Fitting a nanobody to Arabidopsis FAD synthetase 1

This site on chloroplastic FAD synthetase 1 (RIBF1) from Arabidopsis thaliana posed a mixed chemical problem. Aromatic and aliphatic side chains lay beside loops rich in basic residues and polar backbone groups, so a binder had to cover greasy surface while replacing the hydrogen bonds it took from water. All structures and binding effects here were computed, and only experiments could confirm them.

Target sequence: AEGLSPVAGGIVALGKFDALHIGHRELAIQAARIGTPYLLSFVGLAEVLGWKPRAPIVAKCDRKRVLSSWASYCGNIAPVEFEIEFASVRHLNPQQFVEKLSRELRVCGVVAGENYRFGYRASGDASELVRLCKDFGISAYIINSVMDKNQVSVNTEEEDSKSKERGQVSSTRVRHALAAGDVRYVTELLGRPHRVISRTRTQDLTSKRGRISLQTSSLLNLPPGNGVYKACSLIVGDKHPISCKVIVDTSNLYIETEEERFHNSDESQEFQLLGIEFG

Starting nanobody: ELQLVESGGGLVQAGGSLTVSCAASGFTFDTYAMGWSRQAPGKERELVAAITQGGGTWYADTVKGRFTISRDNAKNTLYLQMNSLKPEDTAMYYCAAKSSYWAWDISEDFDYWGQGTQVTVSG

Predicted complex (target, then binder):
């Protein structure tokens, strides 16, 4: 690539990428079949538009780990996320946005889903993206939505009335499944166990009566709904994951493990990042 | 506080028409994409139509050609005109709002829903 931008000469997957679910992974896979895969993400939307923020599905600090895990699907090259401040593009019409991709970012091609919308007031659609990319000398590839498979491996009487329910894998389905506490289904939609990140006070990492207590306000991303989750893993730094049970309620998240002490002894840090995998 | 209030549901004969509407308040309506979801008894909620801030539309295959989504930003109101109704369209219909603006899948991820209005199609 000859350009000065970090994505010059690459194939950029376009989308929101909030969940990094298997549909998002498919965009990266297809980009990797064509060239060097990137994900183009926008930041700052809620602040610019005055929207109420909501918890992300994937913690920002965990996104690189997720993308690195996609390397085996992407020809052993993990896709790299490139972030654009939404304020810098919010008023661009579709043509101006594609011009930016071509002239400023110097991308070689783009990959987008069939329902993609872009540009000021979401005025551009996938067919317009293809047309504009042709005008500006960029390859454009439109990818069909990834459908979930609502499979039941064990038959019962409910199988008699069952038709396979098929729907698009989506961030909405992930959020719904999380709210319902269906962490197994979340794993299927994401292609990985859901990991919740907590910014935890170092002093709170000490087990008290076999239990660590965290406030839900310390979580950096969306937990599953209230409930008891027995097949979880606790990740502290680079250490081997520790098996645990997690109890989620409205205000607190409780971690029960047989390990008595598992924080590093770096007492100069007031806070540490703690990973909790569900399922 | 964001509120979405649906109205206009009711009983209609197969082949008939019905318009449902959604009054929105507590947010800047024209910065949100809007949509209609439905949930029949025993079924998962299904997005049937969506409309962008600029008026671009999307429809589920099951309703294409029969349903029309529209919005009136001056009245903060979302509409769904349903024609050629079938018994399979019987469901609770929910107004939905999406806080994502750009670089997104129009058929994906609505954040807010109303209480719903019942549409019943008798055959």
């Amino acid at each position: 690539a000859e350009g000065l931008s970090p994505v010059a000469g690459g194939i950029v997957a376009l989308g929101k990428f909030d969940a990094l679910h298997i549909g998002h992974r498919e965009l990266a896979i297809q980009a990797a079949r064509i060239g060097t895969p990137y994900l183009l993400s926008f930041v700052g939307l809620a602040e610019v538009l005055g929207w109420k923020p909501r918890a992300p599905i994937v913690a920002k600090c965990d996104r690189k780990r997720v993308l690195s895990s996609w390397a085996s699907y992407c020809g052993n090259i993990a896709p790299v996320e490139f972030e654009i401040e939404f304020a810098s593009v919010r008023h661009l019409n579709p043509q101006q946005f594609v011009e930016k991709l071509s002239r400023e970012l110097r991308v070689c091609g783009v990959v987008a889903g069939e329902n993609y919308r872009f540009g000021y007031r979401a005025s551009g659609d996938a067919s317009e993206l293809v047309r504009l990319c042709k005008d500006f000398g960029i390859s454009a590839y439109i990818i069909n939505s990834v459908m979930d498979k609502n499979q039941v491996s064990v038959n019962t009487e409910e199988e008699d009335s069952k038709s396979k329910e098929r729907g698009q894998v989506s961030s909405t389905r992930v959020r719904h499944a999380l709210a319902a506490g269906d962490v197994r289904y979340v794993t299927e939609l994401l292609g990985r166990p859901h990991r919740v990140i907590s910014r935890t006070r170092t002093q709170d990492l000490t087990s008290k009566r076999g239990r660590i207590s965290l406030q839900t306000s310390s979580l950096l991303n969306l937990p599953p709904g209230n409930g008891v989750y027995k097949a979880c893993s606790l990740i502290v730094g680079d250490k081997h994951p520790i098996s645990c049970k997690v109890i989620v309620d409205t205000s607190n998240l409780y971690i029960e493990t047989e390990e008595e002490r598992f924080h590093n002894s770096d007492e100069s840090q007031e806070f540490q990042l703690l990973g909790i995998e569900f399922g | 506080e964001l509120q979405l209030v649906e109205s206009g549901g009711g009983l209609v004969q197969a082949g008939g028409s019905l318009t449902v509407s959604c009054a929105a308040s507590g947010f800047t309506f024209d910065t949100y994409a809007m949509g209609w979801s439905r949930q029949a008894p025993g079924k998962e909620r299904e997005l049937v139509a969506a409309i962008t801030q600029g008026g671009g539309t999307w429809y589920a295959d099951t309703v294409k050609g029969r349903f029309t989504i529209s919005r009136d930003n001056a009245k903060n109101t979302l509409y769904l005109q349903m024609n050629s109704l079938k018994p399979e369209d019987t469901a609770m219909y929910y107004c939905a709002a999406k806080s994502s603006y750009w670089a997104w899948d129009i058929s994906e991820d609505f954040d807010y829903w109303g209480q719903g209005t019942q549409v019943t199609v008798s055959g």

Numbering runs sequentially along each chain, not by an antibody scheme. Each variant was built on the best design so far and compared with it.

1. Ser99Ile and Trp104Met, both in CDR3, left the ranking about the same and were not kept. Isoleucine lay against target Trp51, as serine had. Methionine preserved the main-chain hydrogen bond to target Arg117 but gave up tryptophan's contact with target Ala122, suggesting that the indole was dispensable.

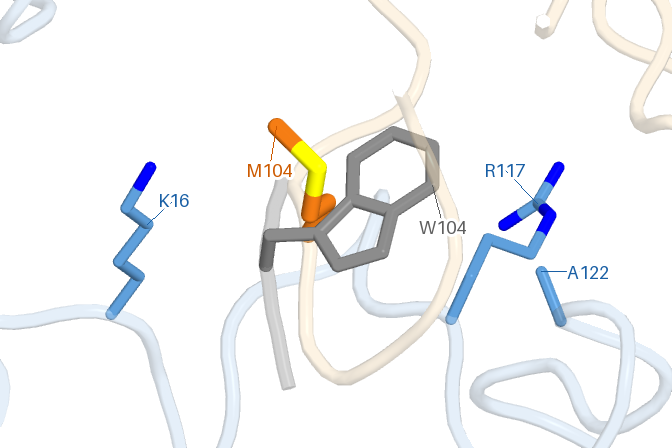
Trp104Met, with the old side chain in gray, the new one in orange, and target Lys16, Arg117 and Ala122 in blue. These views use one predicted model apiece and draw its polar contacts as dashes; the text goes by what most predictions agree on, which may be fewer bonds.

2. Thr52Glu in CDR2 with Ala103Glu in CDR3 ranked worse and was dropped. Glu52 formed a salt bridge with target Arg117, while Glu103 retained alanine's contact with target Phe42 and hydrogen-bonded to target Tyr116. However, the nanobody shifted, and its Thr57 and Trp58 lost their hydrogen bonds to the target. Accommodating the longer, charged side chains may have cost more than their new bonds returned.

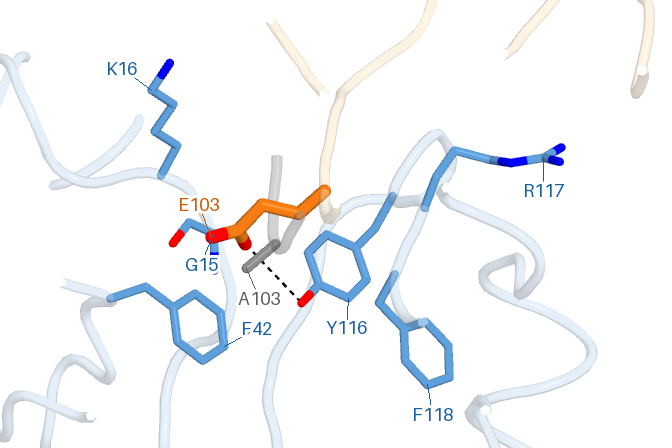
Ala103Glu beside target Gly15, Lys16, Phe42 and Tyr116.

3. Tyr32Trp in CDR1 and Trp104Leu made no appreciable difference to the ranking, so neither was adopted. Position 32 had no stable target contact with either ring. Leu104 kept the backbone bond to target Arg117 and touched target Lys16 instead of Ala122. As with methionine, the main-chain interaction survived a change of side chain.

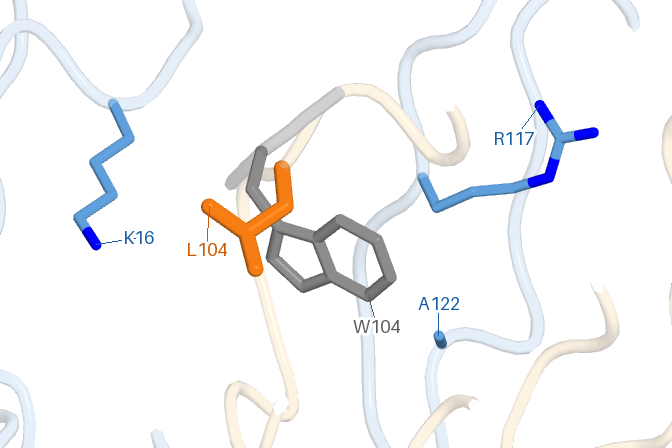
Trp104Leu with target Lys16, Arg117 and Ala122.

4. Ala103Gly and Trp104Phe were predicted to strengthen binding greatly, and both were carried forward. Alanine had rested on target Phe42, whereas glycine made backbone-to-backbone hydrogen bonds with target Lys16 and Arg117. Phe104 kept tryptophan's contacts and added packing against target Arg117, and binder Trp102 reached target Leu92. Glycine's conformational freedom, next to a smaller ring, plausibly let CDR3 settle closer to the target backbone, although neither swap was tested alone.

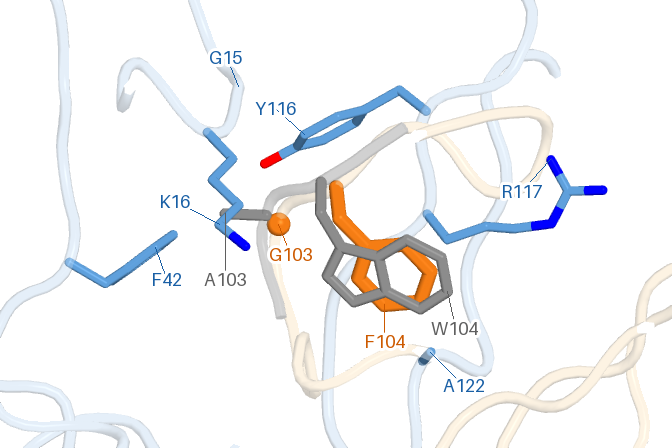
Ala103Gly and Trp104Phe among target Lys16, Phe42, Arg117 and Ala122.

5. With Phe104Leu and Asp111Tyr in CDR3, the design ranked far worse, and both swaps were discarded. No reliable binding arrangement emerged, so the new contacts could not be read. Phe104 had covered target Arg117 and Ala122, and Asp111 had formed a salt bridge with target Arg54. Removing that charge was a reasonable suspect, since Leu104 had been tolerated earlier, though that was before the binder carried Gly103.

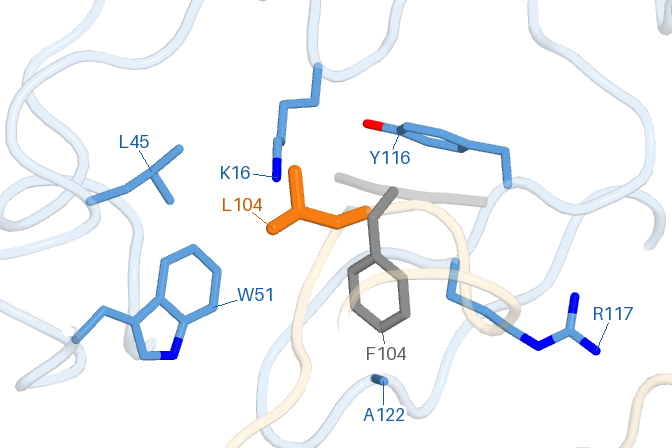
Phe104Leu with target Lys16, Tyr116, Arg117 and Ala122.

6. The CDR2 swaps Gln53Tyr and Gly56Asn were predicted to weaken binding and were set aside. Tyr53 still lay against target Arg121 but lacked the backbone hydrogen bond that Gln53 had made to it. Asn56 bonded to target Arg117 and Asp125, where glycine had no lasting contact. Meanwhile, binder Thr31 and Tyr32 lost interactions with target Trp51, so losses across the interface may have outweighed the local gain.

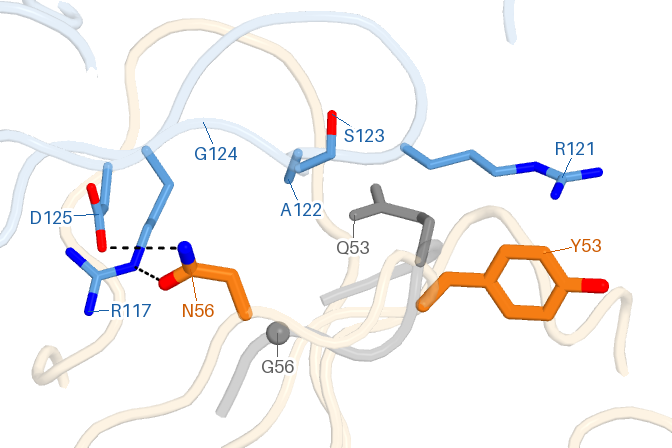
Gln53Tyr and Gly56Asn near target Arg117, Arg121 and Asp125.

7. Thr31Tyr in CDR1 plus Gly56Ser ranked slightly better, becoming the best design so far. Threonine had hydrogen-bonded to target Trp51; the longer tyrosine instead leaned on target Leu49 and bonded to target Arg90. A ring tipped with a hydroxyl suits such a partly greasy, partly polar surface. Ser56 added a hydrogen bond to target Arg117, so either swap could have supplied the small gain.

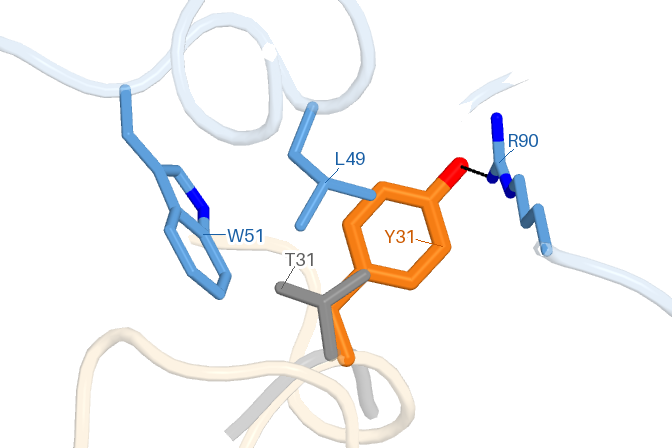
Thr31Tyr with target Leu49, Trp51 and Arg90.

8. Lys98Tyr and Ser99Ile, at the start of CDR3, ranked worse and went no further. Lysine had only grazed target Trp51, and tyrosine found no consistent partner. Position 99 traded its contact with target Trp51 for one with target Arg54. Because Ile99 had been tolerated in the first variant, the cost may have come from Tyr98 or from the changed loop around it.

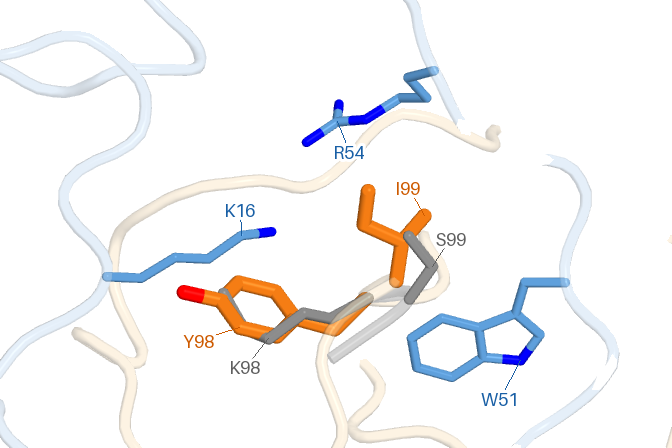
Lys98Tyr and Ser99Ile beside target Lys16, Trp51 and Arg54.

9. Pairing Ser99Leu with Asp109Asn in CDR3 was predicted to weaken binding, and neither stayed. Leucine maintained the contact with target Trp51 and added a backbone bond to target Lys16. Asn109 kept the backbone bond to target Thr172, gained a bond to target Ser171 and removed a negative charge near target Asp18. Binder Trp58 lost its packing on target Asn115, but the contacts did not clearly explain the result.

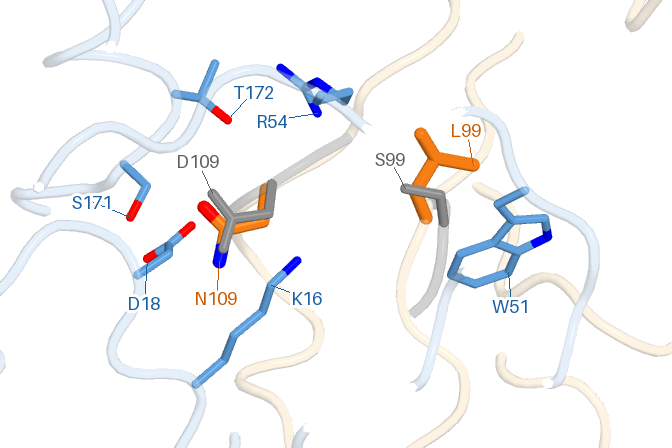
Ser99Leu and Asp109Asn with target Lys16, Asp18, Trp51, Ser171 and Thr172.

10. Gly103Ile, on its own, ranked far worse, so glycine remained. Isoleucine pressed against target Arg117 and Ala122, and the backbone hydrogen bond moved from target Arg117 to Phe118. The nanobody shifted, with its Tyr32 losing hold of target Trp51. Together with the displacement in the Glu103 variant, this suggested that the position had little room for a large side chain.

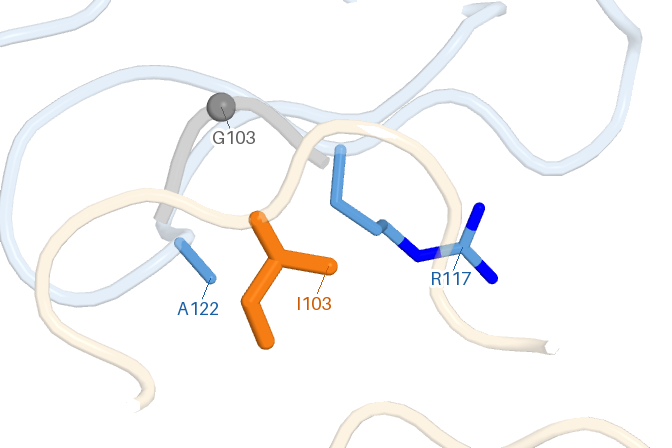
Gly103Ile near target Arg117 and Ala122, with the previous binder superimposed on the new pose.

11. Gln53Ser and Ser99Pro ranked better, and both joined the best design so far. Serine gave up glutamine's packing on target Arg121, but kept the backbone bond and added a hydrogen bond to that residue's main chain. Proline stayed against target Trp51, which binder Tyr31 and Tyr101 now also contacted. Its ring may have steadied CDR3 in a useful shape, though its contribution could not be separated from serine's.

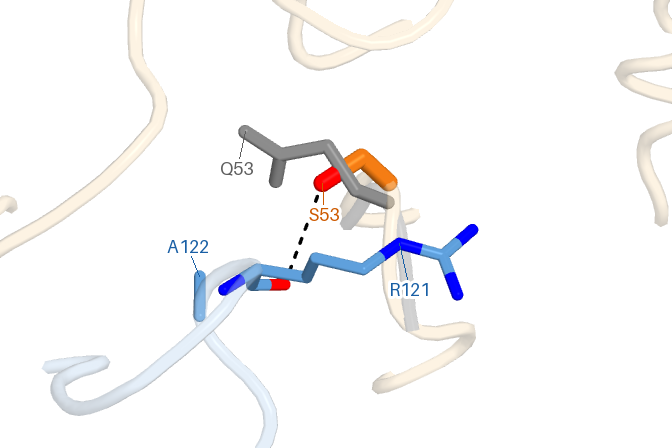
Gln53Ser beside target Arg121 and Ala122.

12. Asp105Trp and Asp109His, both in CDR3, were predicted to weaken binding sharply and were rejected. The complex was too uncertain to assign new contacts. Previously, Asp105 had touched target Asn115 and bonded to target Gln168, while Asp109 had engaged target Ser170, Thr172 and Arg173, the last through a salt bridge. Rings probably fitted this polar stretch poorly, but either swap could have been responsible.

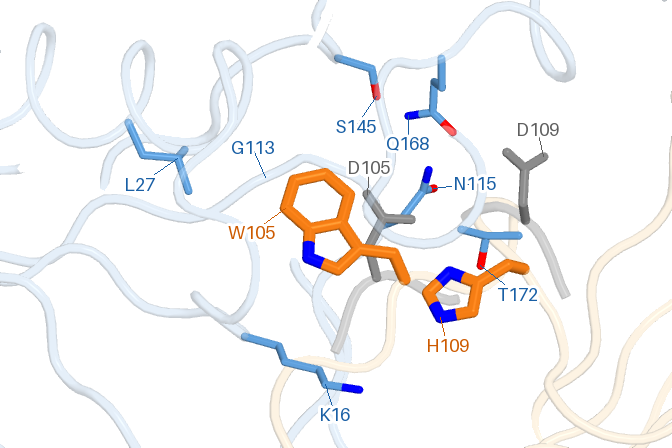
Asp105Trp and Asp109His with target Asn115, Gln168 and Thr172.

13. After Thr57Gln in CDR2 and Asp109Lys, the ranking was essentially unchanged, and the pair was not retained. Position 57 kept its backbone bond to target Arg117, as did position 109 to target Thr172. Lysine placed a positive charge near target Arg173, aspartate's former partner, but found a salt bridge with target Glu165. That alternative pairing may have offset the charge reversal.

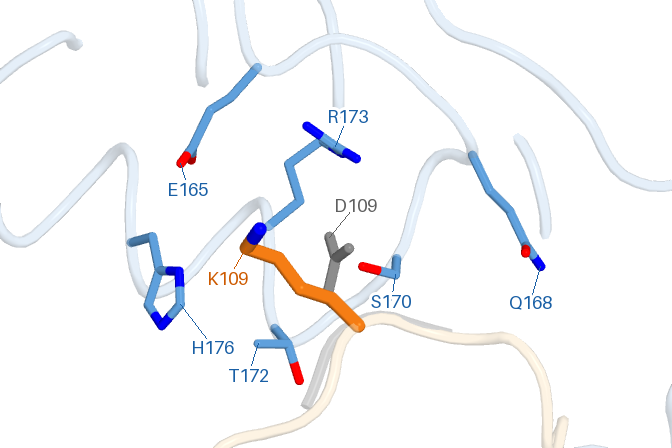
Asp109Lys among target Glu165, Thr172, Arg173 and His176.

14. The single swap Asp109Tyr ranked far worse, leaving aspartate in place. Tyrosine held the backbone bond to target Thr172 and touched target His176, but lost the hydrogen bond to target Ser170 and the salt bridge to target Arg173. Binder Tyr31 and Tyr32 also lost contacts. Unlike flexible lysine, tyrosine brought rigid bulk and no replacement salt bridge, which could explain the difference.

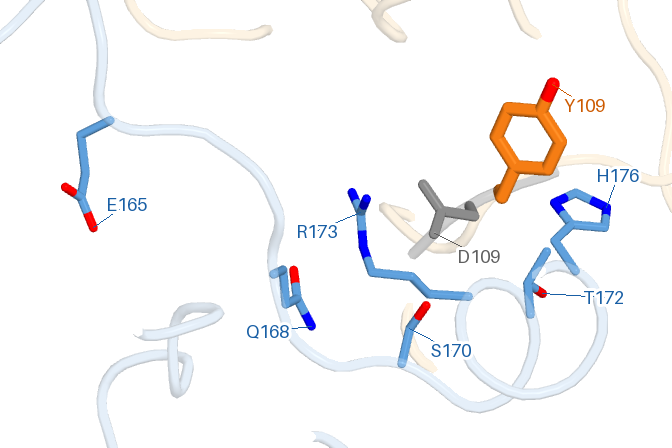
Asp109Tyr among target Ser170, Thr172, Arg173 and His176.

The best design overall was variant 11, carrying Thr31Tyr, Gln53Ser, Gly56Ser, Ser99Pro, Ala103Gly and Trp104Phe. It ranked far better than the start, and its interface was predicted with confidence.

Final nanobody: ELQLVESGGGLVQAGGSLTVSCAASGFTFDYYAMGWSRQAPGKERELVAAITSGGSTWYADTVKGRFTISRDNAKNTLYLQMNSLKPEDTAMYYCAAKPSYWGFDISEDFDYWGQGTQVTVSG

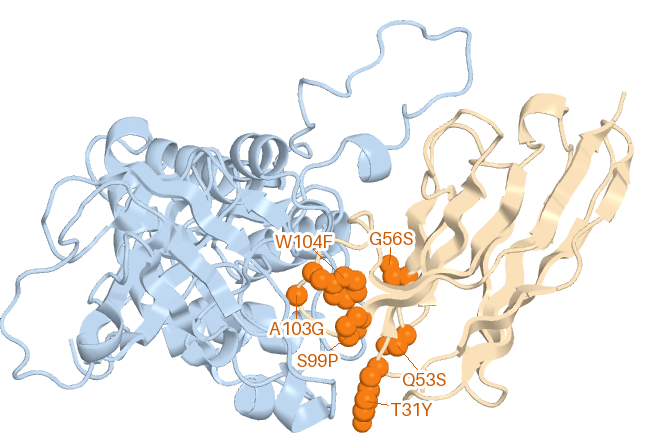
The whole final complex, with the target in pale blue, the binder in pale orange, and side chains that differ from the start as orange spheres.

Against this target, the predictions favored a CDR3 that combined aromatic packing with backbone pairing. Binder Tyr101 lay against target Leu49, Trp51 and Phe86, and binder Trp102 sat among target Phe42, Phe86, Val89 and Phe97, though neither was varied. Binder Gly103, Phe104 and Ile106 paired with the target backbone at Arg117 and Asn115, and glycine with phenylalanine at 103 and 104 gave the largest predicted gain.

Around that core, the preferred binder had tyrosine at 31 and proline at 99 beside target Trp51, and small hydrogen-bonding serines at 53 and 56. It kept aspartates at 105, 109 and 111, facing target Gln168, Arg173 and Arg54 respectively, although lysine appeared tolerable at 109. The predictions argued most directly against bulk at 103 and tyrosine at 109, and, from paired swaps only, against aromatic replacements at 105 and 111.